# Interface variants of a minibinder against the ATP synthase epsilon chain

The starting design, a 65-residue minibinder, had no well-defined placement on its target, the ATP synthase epsilon chain of Marinobacter nauticus.

Target sequence: MAMTVHCDVVSAEEKIYSGLVEMLIATGTEGELGIQYGHAPLLSELKPGAVRIIKQGGSEEILYVSGGYLEVQPNLVTLMADTAVRAKDVDEAAALEAQKQAEKALANKTGEFEYSRAAAELAEAAAQLRTIQKLRKHLR

Starting design: SKEIEETKALIVRFFRKLLDQYDPDDKEDKKERRRIVREFKKAFKDPAAFSLYYSEERIEEVLAQ

Predicted complex (target, then binder):
Amino acid sequence: MAMTVHCDVVSAEEKIYSGLVEMLIATGTEGELGIQYGHAPLLSELKPGAVRIIKQGGSEEILYVSGGYLEVQPNLVTLMADTAVRAKDVDEAAALEAQKQAEKALANKTGEFEYSRAAAELAEAAAQLRTIQKLRKHLR
Amino acid sequence: SKEIEETKALIVRFFRKLLDQYDPDDKEDKKERRRIVREFKKAFKDPAAFSLYYSEERIEEVLAQ
Repeated sequence: MAMTVHCDVVSAEEKIYSGLVEMLIATGTEGELGIQYGHAPLLSELKPGAVRIIKQGGSEEILYVSGGYLEVQPNLVTLMADTAVRAKDVDEAAALEAQKQAEKALANKTGEFEYSRAAAELAEAAAQLRTIQKLRKHLR
Repeated sequence: SKEIEETKALIVRFFRKLLDQYDPDDKEDKKERRRIVREFKKAFKDPAAFSLYYSEERIEEVLAQ
């Protein structure tokens, strides 16, 4: 029987999940993080990407998270998201349009601030699209 | 350092508890929750400034929830 740890996933908009998980998989700034029972204490910043919640019994929920922070303690895992939506709710057409606009802005290179903003927008759009792809692969 | 890591952990716990005081389904509370998330990010990036924005008494009050 798989061990579990209590996990809270929250954002400004909602309490997305609160309950026992077998594993939480998140996109850290230094790489992918897999958290399960017995994981050492950890504090990590998250970059835009998928968060996979593997619940007790093995069912899985996939979220898109724009960023945030993950804190691991012996008895509690906390993810404070900047924004988060369920992967099924990500607007693919809007993400494709945002990607297109960010690529266009980067090609023009009109200023350092404008370049930095466009690069961040591109990274977010790409992460949203990758999250949708993960959902489709999971549902297959 | 150890002090910085402890302060960051305190910041996470403080803001996590603070969010719980506001109902995500209430429009005015949701505005406040968005502000709280922004303040969390600022505090996490500059932990030394955390006490400038929140008194020790307020921090203890929120954590006692």

All structures and binding effects described here were predicted by computation, and none was measured in a laboratory. Each variant was compared with the template, the best design up to that point, from which it was made.

## Positions along binder helices 1 and 2

R33->Y, in helix 2, was predicted to be deleterious. An aromatic ring replaced a positive charge, but neither design could be placed reliably, so no contact explained the loss.

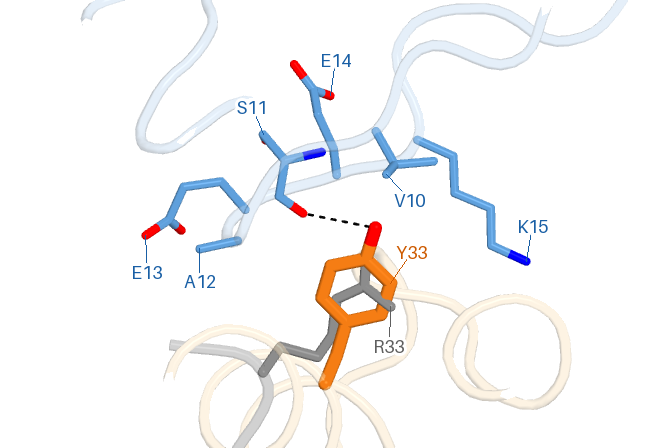
R33->Y near target residues V10 to K15, with the old side chain gray, the new one orange and the target's residues blue. These views use one predicted model apiece and draw its polar contacts as dashes; only those that persist from model to model count as bonds in the text.

K8->Y, in helix 1, underperformed the template in silico. With tyrosine in place of the flexible lysine, the binder's position remained uncertain, as did the cause.

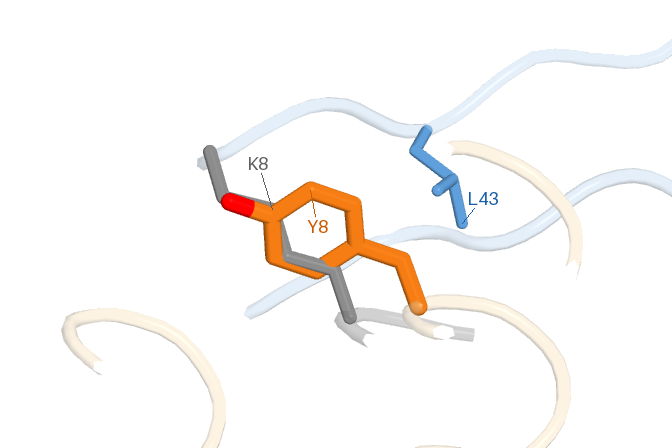
K8->Y beside target L43.

K8->I was predicted to be neutral. The branched aliphatic residue was better tolerated than tyrosine, but it did not settle the binder on the target.

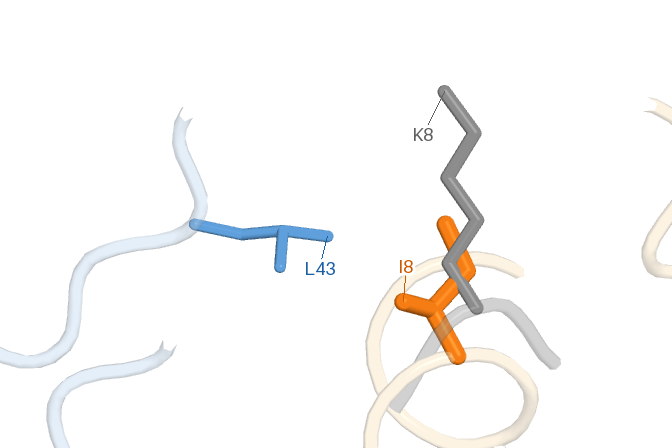
K8->I beside target L43.

F44->Y, in helix 2, performed about as well as the template in silico. With the added hydroxyl, the model did show a defined interface, in which the ring lay against target L43, E45 and Y69. The edit was not retained.

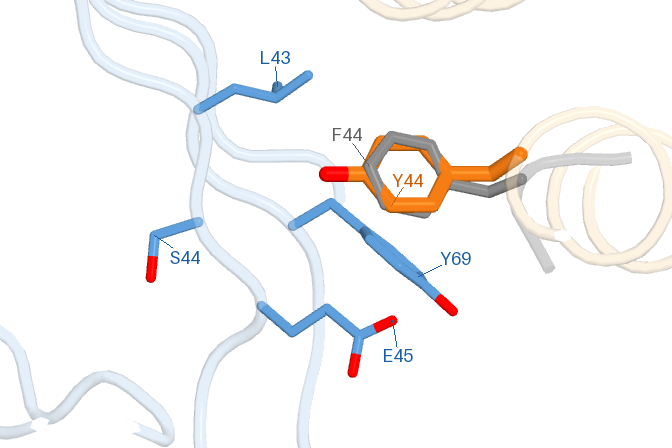
F44->Y with target L43, S44, E45 and Y69.

K41->Y, also in helix 2, was predicted to be harmful. Trading the charge for a ring left the complex unresolved, with no contacts to interpret.

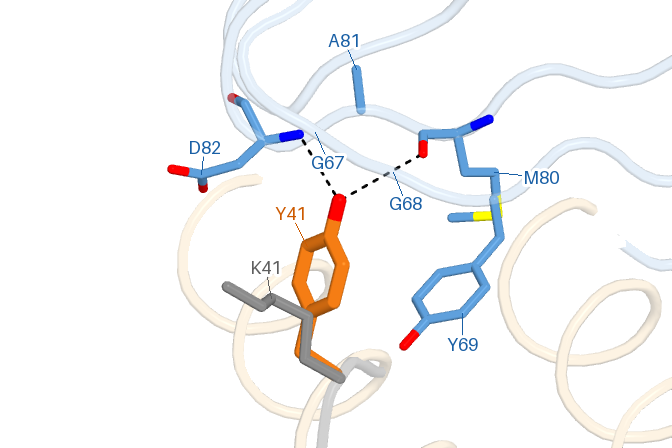
K41->Y with target residues including Y69, M80 and D82.

For F15->S, in helix 1, the predicted effect was neutral. The binder took up a defined position with the small serine against target M80, but the starting design remained the template.

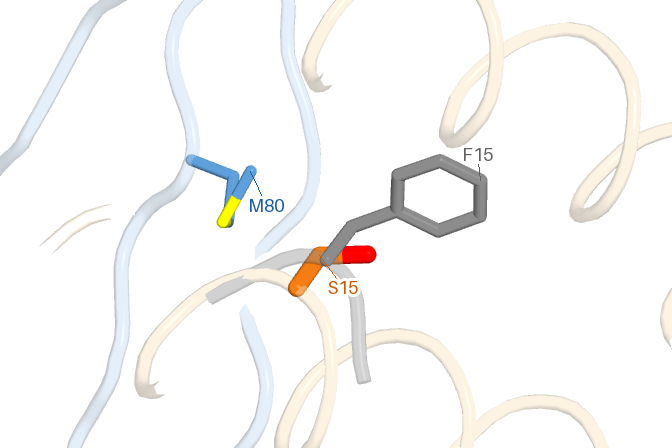
F15->S beside target M80.

E5->Q + F44->M outperformed the template in silico by a large margin. The binder now had a clear placement, with M44 of helix 2 resting on the target's strand residues L43 and Y69, while Q5 of helix 1 only grazed target L43. Flexible methionine may have fitted this hydrophobic patch better than either aromatic ring, although removing the negative charge at position 5 could also have suited the acidic target. Neither edit was tested alone, and both were carried forward.

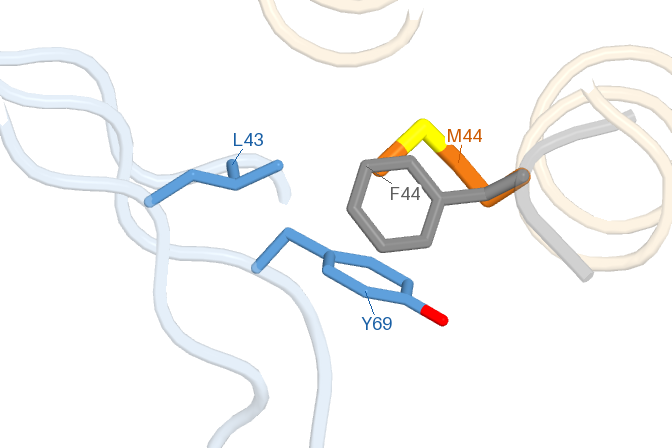
F44->M with target L43 and Y69.

## The target surface around A12, E71 and M80

V37->F, in helix 2, was predicted to be beneficial and joined the template. Valine had reached only target A12, whereas phenylalanine contacted target S11, A12, M80, A81 and D82. The larger ring probably helped by filling the space between two segments of the target chain.

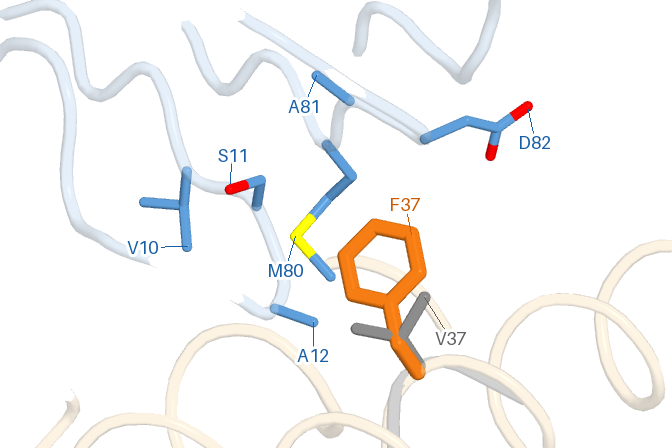
V37->F with target V10 to A12 and M80 to D82.

A9->S, in helix 1, was predicted to be harmless but offered no advantage and was dropped. Alanine had rested against target E71, and serine formed hydrogen bonds with target E71 and Q73. Such bonds replace others made to water, which may explain the lack of gain.

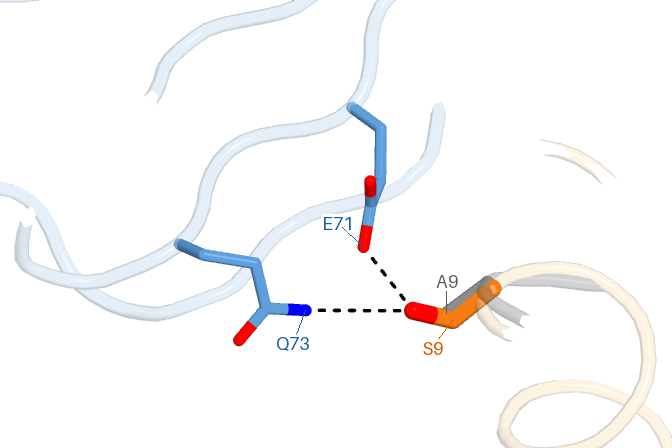
A9->S with target E71 and Q73.

The helix 2 pair R33->E + K41->R was predicted to be neutral and was not kept. Binder R33 had lain against target A12 and hydrogen-bonded to the backbone of S11 and A12, whereas glutamate only brushed A12. At position 41, lysine and arginine alike made marginal contact with target D82.

Elsewhere, binder R13 gained a salt bridge to target E71 and a hydrogen bond to Q73. Binder K30 and R34 lost their salt bridges to target E13, and binder P24 lost contact with target E14. These gains and losses may have cancelled.

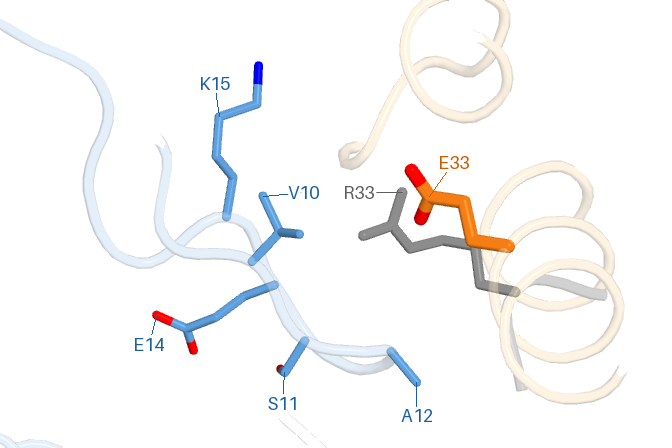
R33->E with target V10, S11, A12, E14 and K15.

## Helix 1 opposite target L43

K8->V matched the template in silico and was set aside. Valine contacted target L43 as lysine had, suggesting that lysine's aliphatic stem already served this purpose. Binder R13 and K30 gained contacts with target L76 and E13, respectively, while binder A9 lost touch with target E71.

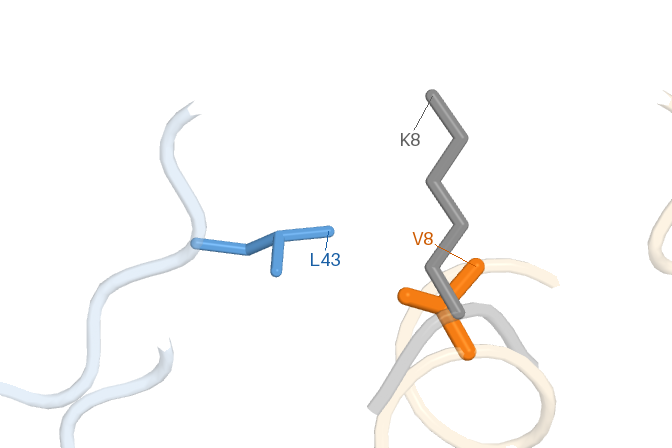
K8->V beside target L43.

Q5->I + K8->W was predicted to be neutral, leaving the template unchanged. Isoleucine made no lasting contact where glutamine had grazed target L43. Tryptophan, despite its bulk, reached only that same leucine, and binder K30 gained a contact with target E13. Extra hydrophobic surface at this end of the helix apparently had little more to cover.

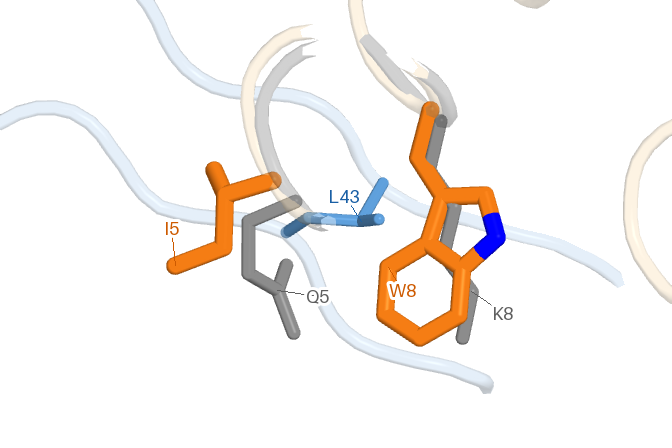
Q5->I + K8->W beside target L43.

## The target strands around D8, K15 and M80

R16->A, in helix 1, was predicted to be slightly helpful and was carried forward. Arginine had formed a salt bridge with target D8 and contacted V10, T78 and M80, but it also lay close to the positive charge of target K15. Alanine kept only the M80 contact.

Binder V12 also gained contact with target M80, and binder R13 formed a salt bridge with target E71. Against this, binder K30 and R34 lost their bridges to target E13, and binder M44 lost contact with target L43. Relief of charge repulsion and closer seating of helix 1 may have narrowly outweighed the losses.

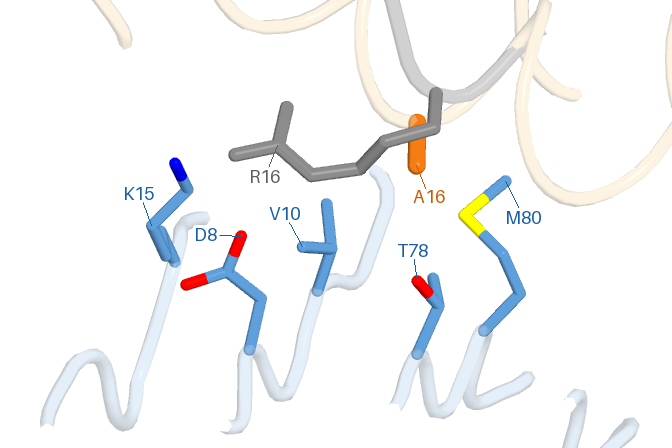
R16->A with target D8, V10, K15, T78 and M80.

F37->I, in helix 2, was predicted to be deleterious, so phenylalanine stayed. The ring had spanned target S11, A12, M80 and D82, whereas isoleucine, like valine before it, reached only A12. Binder V12 and A16 also lost contact with target M80. Binder R34 met target A12 and regained its bridge to E13, but approached the like charge of target K100. Hydrophobicity alone seemed insufficient at position 37 without the ring's reach.

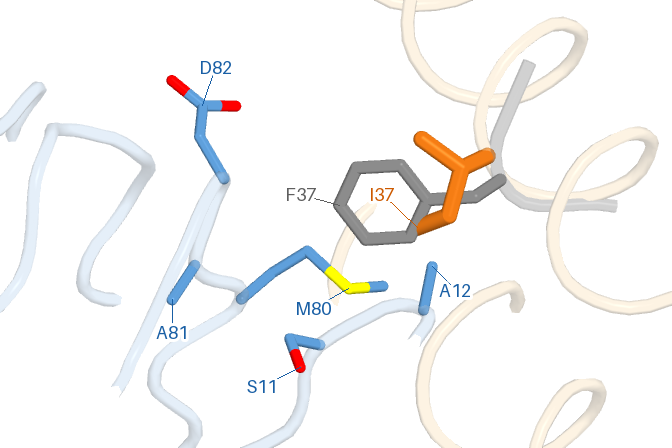
F37->I with target S11, A12, M80, A81 and D82.

D20->E, in helix 1, slightly underperformed in silico and was not adopted. Aspartate had formed a salt bridge with target K15, whereas glutamate lay near the negative charge of target D8. The extra methylene probably turned an attraction into a repulsion, which new contacts from binder V12 to target Y69 and from binder R34 to target E13 did not fully offset.

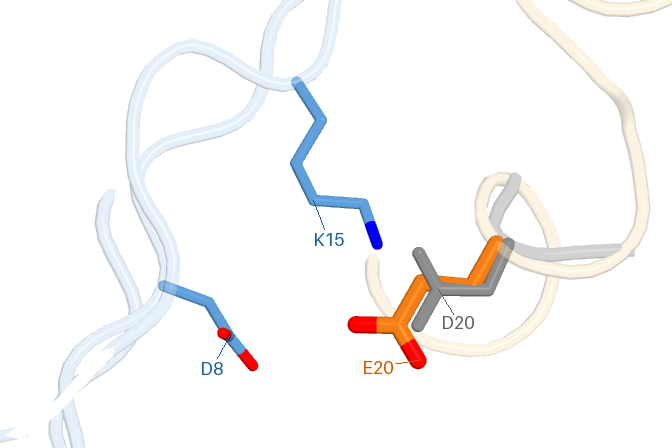
D20->E with target D8 and K15.

## The interface as a whole

The best design carried E5->Q + R16->A + V37->F + F44->M. It far outperformed the starting design in silico and had a well-defined modelled interface.

Final design: SKEIQETKALIVRFFAKLLDQYDPDDKEDKKERRRIFREFKKAMKDPAAFSLYYSEERIEEVLAQ

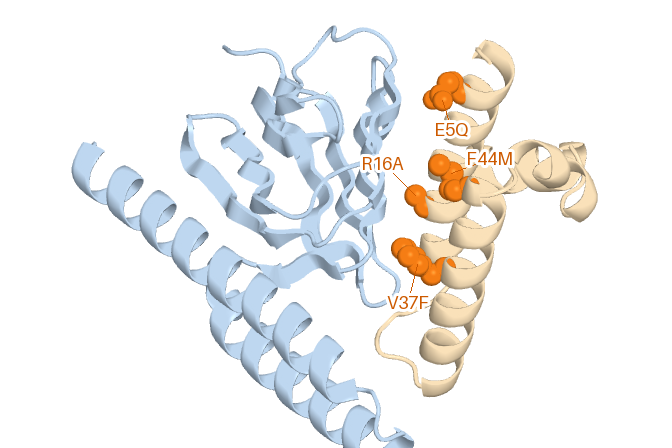
The final complex, with the target pale blue, the binder pale orange and the side chains that differ from the start as orange spheres.

The predictions favored a binder that covered the hydrophobic face of the target's strands with two helices. Binder V12, A16, L19, F37 and F40 gathered around target M80, and binder F40 and M44 covered target Y69. Position 37 did best with an aromatic ring, and position 16 slightly preferred small, uncharged alanine to arginine. Methionine at 44 was supported only together with glutamine at 5.

Around this core, binder R13, D20 and K41 formed salt bridges with target E71, K15 and D82, respectively, and binder R33 hydrogen-bonded to the target backbone at S11 and A12. Hydrophobic replacements at binder position 8 and a hydroxyl at 9 brought no predicted gain. The predictions argued against branched aliphatic residues at 37, mildly against the longer acid at 20 and, at least in the starting design, against tyrosine at 8, 33 or 41.